The starting design was a 118-residue nanobody modelled against a monooxygenase from Thermobifida fusca, with all three CDRs and part of the framework facing the target.

Target sequence: MGDDEEEYHGTVTAVFDETEVTVTAHLAGHFDPLSGEYRWTGRLVADPELDRLFRQGQRAVLLRTPEGYAGKGELVEVNVWGGYRVRGRGRPPFAVPELSAEEI

Starting nanobody: QVQLVESGGGLVQAGGSLRLSCAASGSTSSIVGRGWYRQAPGKQRDFLAVILYYGSTKYADSVKGRFTISRDNAKNTAYLQMNSLKVEDTAVYYCAAPARYDLDGLYWGQGTQVTVSS

Residues are numbered sequentially along each chain, not by an antibody scheme. Every structure and outcome here was computed, and none was measured in a laboratory.

The target's loop residue Trp81 lay among the binder's Val50, Leu52, Ala96, Pro98 and Leu106, and formed a hydrogen bond with framework Tyr37. Next to it, the target's Val80 met binder Phe47 and Lys58. Along a second target loop, binder Val32 touched Val45, Tyr53 hydrogen-bonded to the backbone of Ala46, and Tyr54 covered Ala46, Asp47 and Pro48. CDR3 reached the target's strands, with Tyr101 on Thr24 and Leu103 on His26 and Arg43. Each variant was made from, and compared with, the reference: the best design up to that point.

The first variant combined Val32Ser, Tyr54Phe and Leu106His and was predicted to be strongly deleterious. It could not be placed reliably on the target. Nonpolar side chains against the target's Val45 and Trp81 had become polar, and binder position 54 had lost its hydroxyl, but the blame could not be apportioned.

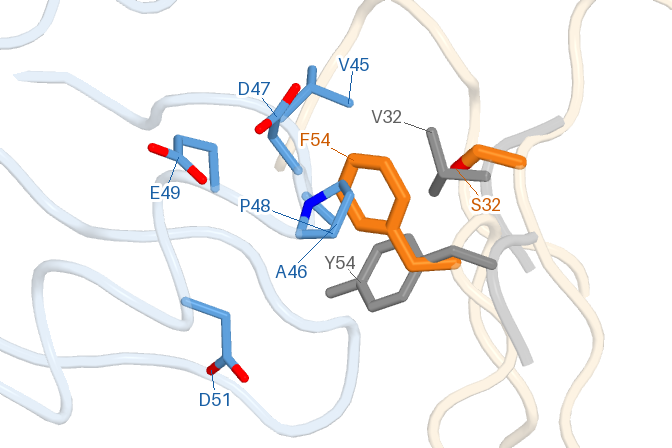
Tyr54Phe and Val32Ser laid onto the earlier pose near target Val45 to Glu49 and Asp51, with old side chains gray, new ones orange and target residues blue. Throughout, dashed lines are the polar contacts of just the one model drawn; the text goes by what most predictions agree on, which may be fewer bonds.

Pro98Leu, in CDR3, was a predicted gain and became the reference. Both proline and leucine rested against the target's Trp81. Leucine may have fitted the indole ring better, or removing proline may have relaxed the loop.

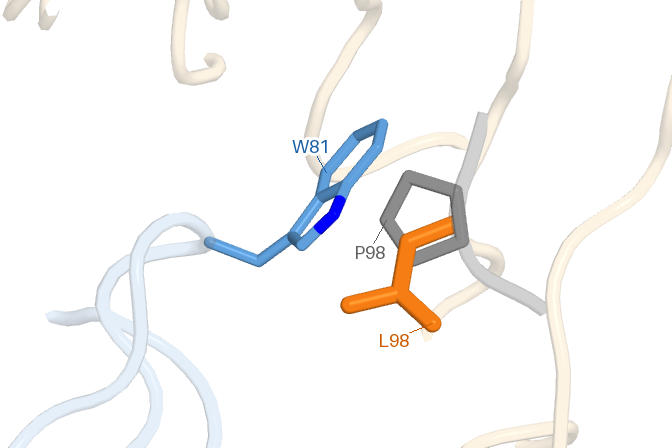
Pro98Leu beside target Trp81.

Tyr54Phe on its own was expected to hurt. In the new reference, this CDR2 tyrosine also hydrogen-bonded to the target's Asp51, in a helix. Phenylalanine kept the contacts with Ala46, Asp47 and Pro48 but lacked that bond, which suggested that the hydroxyl mattered.

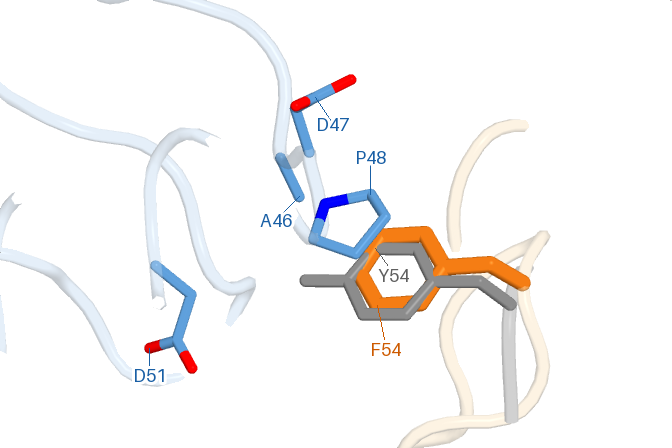
Tyr54Phe with target Ala46, Asp47, Pro48 and Asp51.

Gly35Ile, in CDR1, came out far behind in the prediction. The glycine had only grazed the target's Trp81, and the variant had no dependable pose. Glycine may have been useful for the space it left, which a branched side chain would fill.

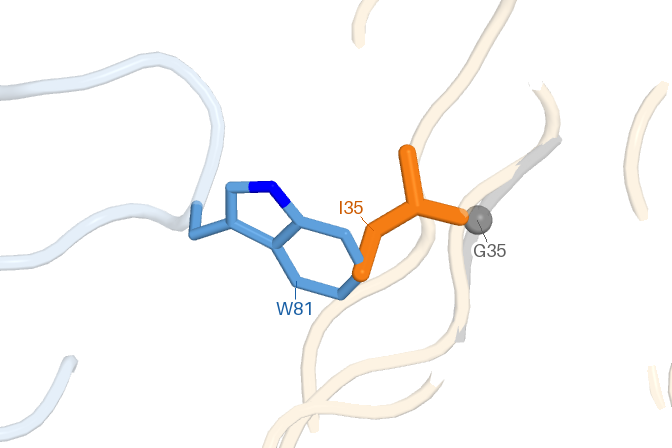
Gly35Ile laid onto the earlier pose beside target Trp81.

Tyr54Met was a large predicted loss, leaving the binding mode uncertain. Methionine offered neither a flat ring for the target's Ala46 to Pro48 nor a hydroxyl for Asp51. Since it fared worse than phenylalanine, the ring probably contributed too.

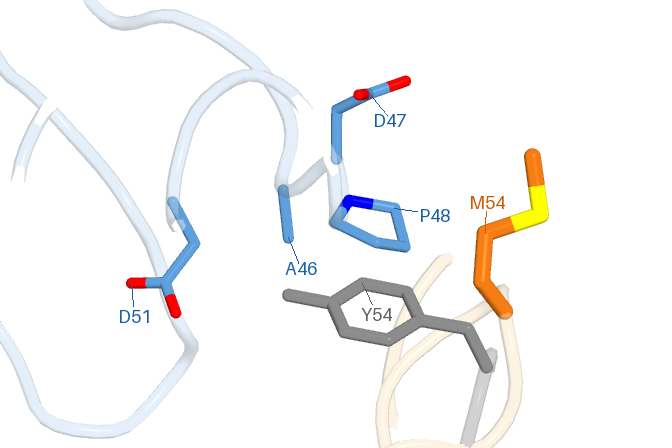
Tyr54Met with target Ala46, Asp47, Pro48 and Asp51.

Arg34Asn was predicted to be neutral and was not kept. Both residues at this CDR1 position merely brushed the target's Trp81, so arginine's length and charge apparently added little.

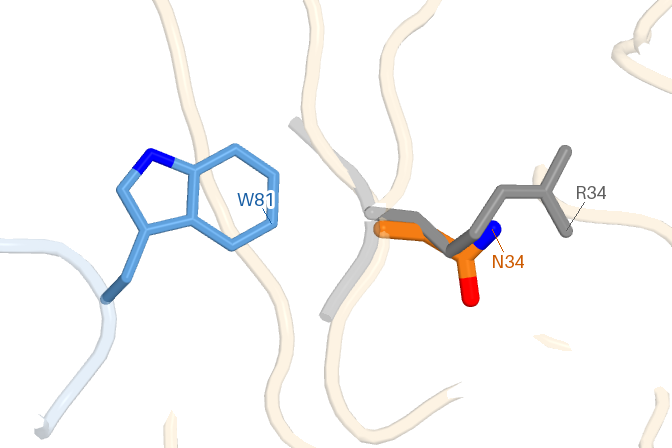
Arg34Asn near target Trp81.

Tyr101Asn likewise left the prediction about level. The CDR3 tyrosine had leaned on the target's Thr24, whereas asparagine made no lasting contact. A visible contact, it seemed, could be dispensable.

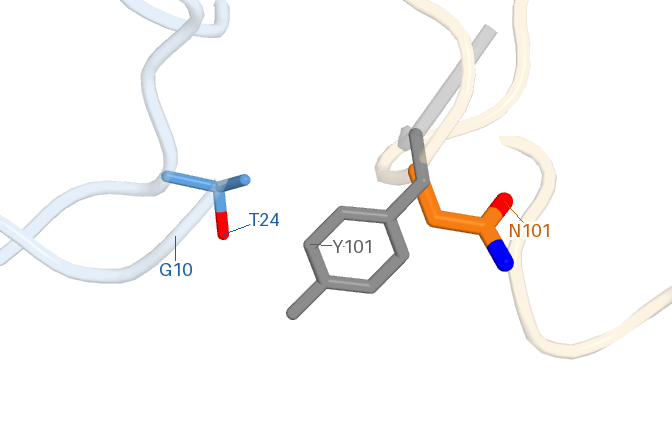
Tyr101Asn near target Gly10 and Thr24.

With Leu103Ile, the nanobody was predicted to bind more tightly, and this variant became the reference. Leucine had touched the target's His26 and Val45 in the preceding model, while isoleucine touched only His26. The contacts therefore did not explain the gain, though branching closer to the backbone may have steadied CDR3.

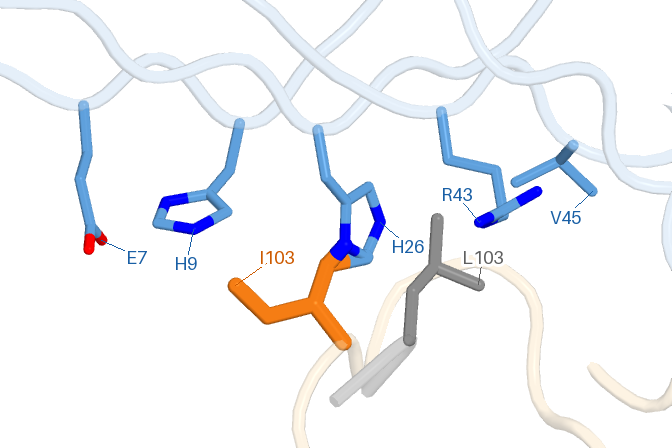
Leu103Ile with target His26, Arg43 and Val45.

Arg100Ala was predicted to be deleterious. The CDR3 arginine had lain against the target's Thr24, and alanine scarcely reached Thr24 or Val45. Binder Tyr101 also left Thr24, and Tyr53 lost its bond to the Ala46 backbone. The long side chain may have helped to position its surroundings.

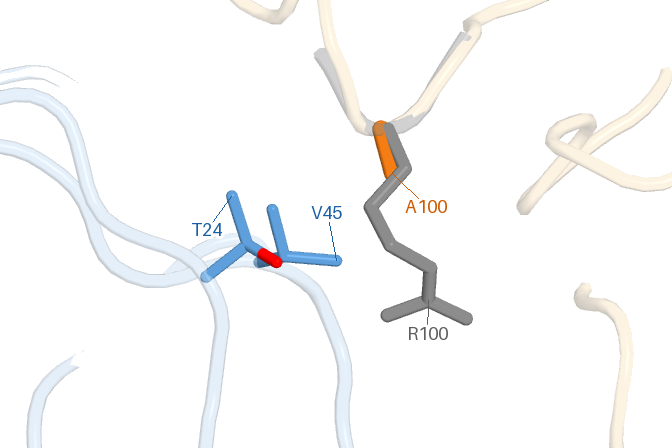
Arg100Ala with target Thr24 and Val45.

Lys58Asn, in CDR2, made little predicted difference and was set aside. Lysine had rested on the target's Val80, and the shorter asparagine hydrogen-bonded to that residue's backbone instead. The two interactions appeared to be a roughly even trade.

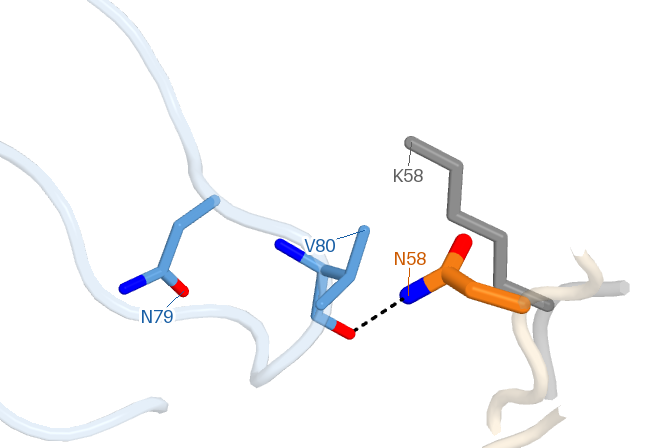
Lys58Asn beside target Asn79 and Val80.

Together, Val32Tyr, Gly33Ser and Leu52Glu were expected to hurt badly, and no trustworthy pose emerged. The substitutions put a large ring by the target's Val45, a side chain where glycine had skimmed Trp81, and a charge where leucine had met Ala46 and Trp81. Burying a carboxylate is usually costly, but any of the three could have been responsible.

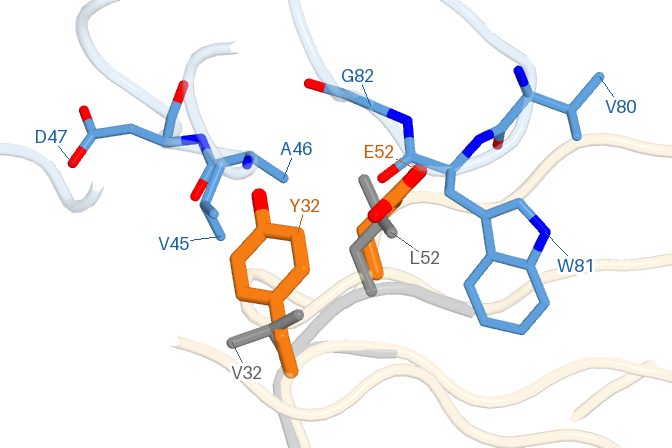
Val32Tyr and Leu52Glu laid onto the earlier pose near target Val45, Ala46 and Trp81.

Gly105Asp came out about even in the prediction, so the reference stood. Neither residue at this CDR3 position held a contact with the target, which probably explained why a charge was tolerated.

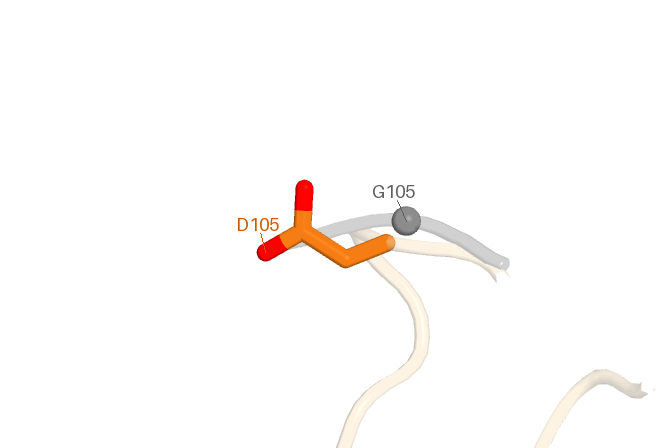
Gly105Asp, with no target residue close enough to be drawn.

Tyr101Lys was predicted to be neutral. Like asparagine before it, lysine gave up the contact with the target's Thr24. Binder Tyr53's hydrogen bond to the Ala46 backbone also disappeared, at no evident cost.

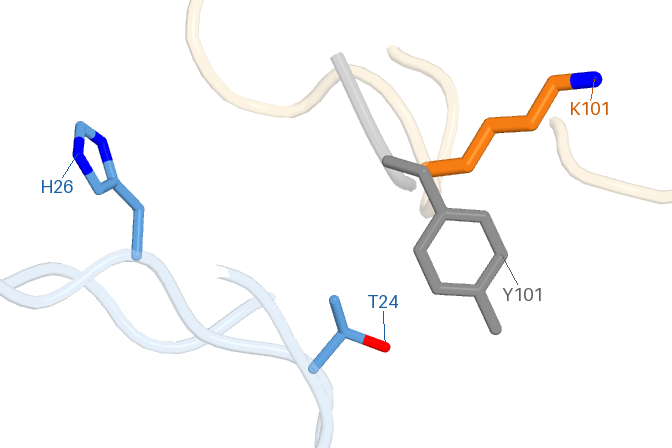
Tyr101Lys near target Thr24 and His26.

Gly35Asn was predicted to bind much more weakly, with no well-defined placement. A polar side chain next to the target's Trp81 had now fared as poorly as a nonpolar one. That pointed to a lack of room, or to a need for glycine's backbone freedom.

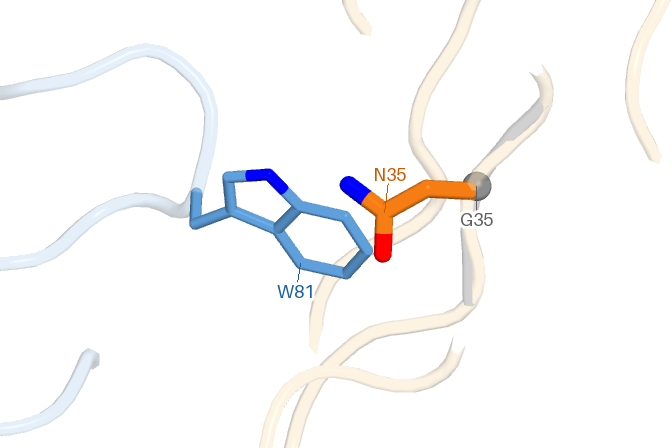
Gly35Asn laid onto the earlier pose beside target Trp81.

The combination of Arg34Asn, Tyr53Arg and Ile103Arg was a large predicted loss and yielded no convincing complex. Arg34Asn had been tolerated in an earlier reference, so suspicion fell on the arginines. One replaced the tyrosine bonded to the target's Ala46 and the other the isoleucine on His26, and their effects could not be separated.

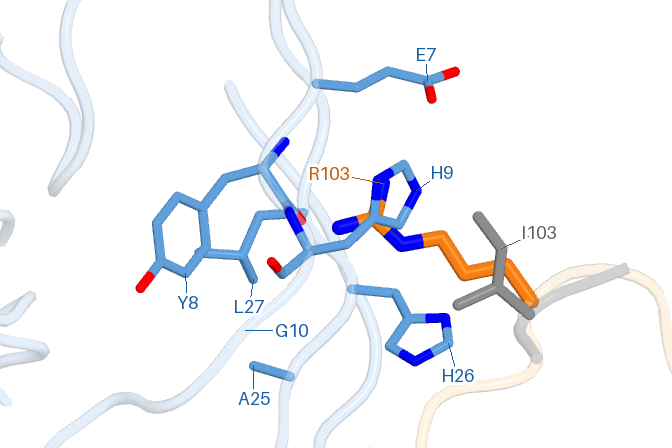
Ile103Arg laid onto the earlier pose near target Glu7, His9, Ala25 and His26.

Leu52Tyr, in CDR2, was predicted to be strongly deleterious. Leucine had touched both Ala46 and Trp81, bridging the two target loops, and the variant could not be positioned with confidence. A rigid aromatic ring was probably too bulky for that space.

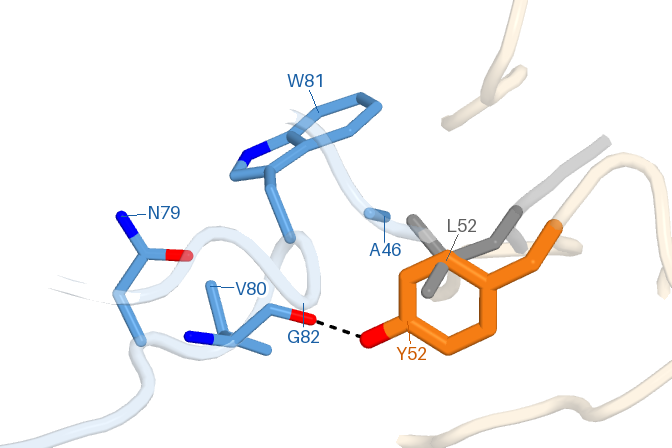
Leu52Tyr among target Ala46 and Asn79 to Gly82.

Tyr53Phe fell far behind in the prediction. The hydrogen bond to the backbone of the target's Ala46 vanished, phenylalanine hardly touched that residue, and the nanobody shifted. Because the same bond had been lost harmlessly with Tyr101Lys, its absence alone did not account for so large a drop.

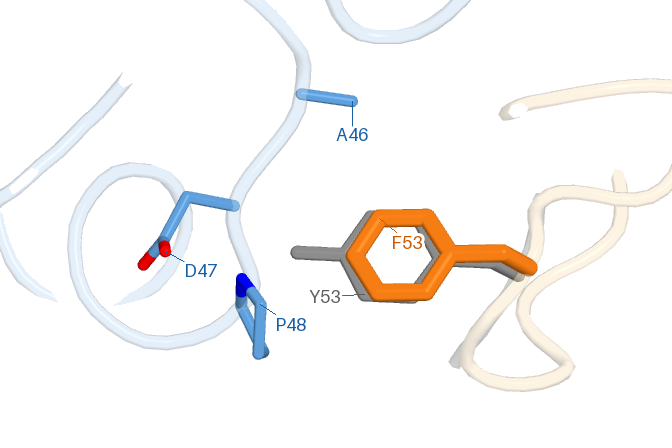
Tyr53Phe with target Ala46, Asp47 and Pro48.

Lys58Asn, Leu98Lys and Gly105Asp together were predicted to be beneficial, and the variant became the reference. Asn58 again bonded to the backbone of the target's Val80, Asp105 made no lasting contact, and Lys98 took over leucine's contact with Trp81. Binder Tyr53's bond to Ala46 and Arg100's contact with Thr24 were lost. Lysine can lay its methylenes along an indole and bring its charge near the ring face. The other two substitutions had been neutral singly, making Lys98 a plausible source of the gain, but it was never tried alone.

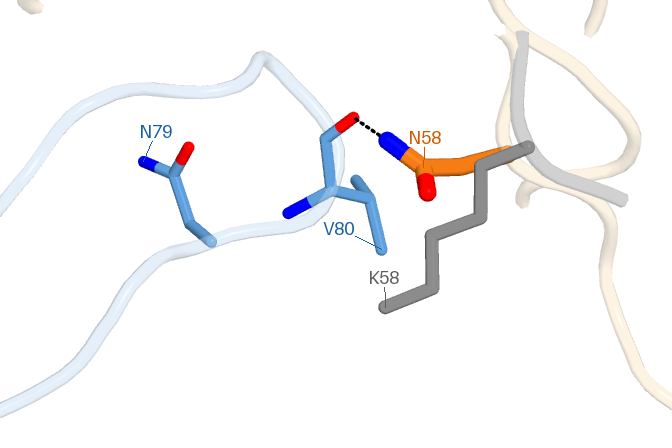
Lys58Asn beside target Asn79 and Val80.

This was the best design overall, and it came out far ahead of the start in the prediction. It carried Lys58Asn, Pro98Lys, Leu103Ile and Gly105Asp. In its confidently modelled interface, binder Ile103 lay against the target's Ala25, His26, Arg43 and Val45, and Asp104 hydrogen-bonded to His26.

Final nanobody: QVQLVESGGGLVQAGGSLRLSCAASGSTSSIVGRGWYRQAPGKQRDFLAVILYYGSTNYADSVKGRFTISRDNAKNTAYLQMNSLKVEDTAVYYCAAKARYDIDDLYWGQGTQVTVSS

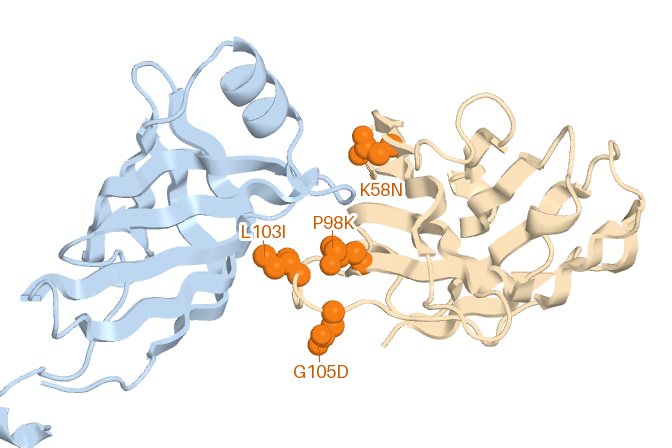
The whole final complex, with the target pale blue, the binder pale orange and the side chains that differ from the start as orange spheres.

The predictions favored a binder built around the target's Trp81 and Val80. Binder Tyr37, Phe47, Val50, Leu52, Ala96 and Leu106 supplied a mostly nonpolar lining, though of these only Leu52 was varied alone. Position 98 did better with leucine than with proline, and accommodated lysine in the best design. The target's Ala46 to Asp51 favored tyrosine at binder position 54, apparently for both ring and hydroxyl. Tyrosine was also preferred at 53, for less clear reasons. Near the target's His26, isoleucine was preferred to leucine at 103, and arginine to alanine at 100.

Binder positions 34, 58, 101 and 105 tolerated the polar replacements tried. The changes to avoid, according to the predictions, were adding a side chain at Gly35, enlarging Leu52 to an aromatic, cutting Arg100 back to alanine, and stripping the hydroxyl from Tyr53 or Tyr54.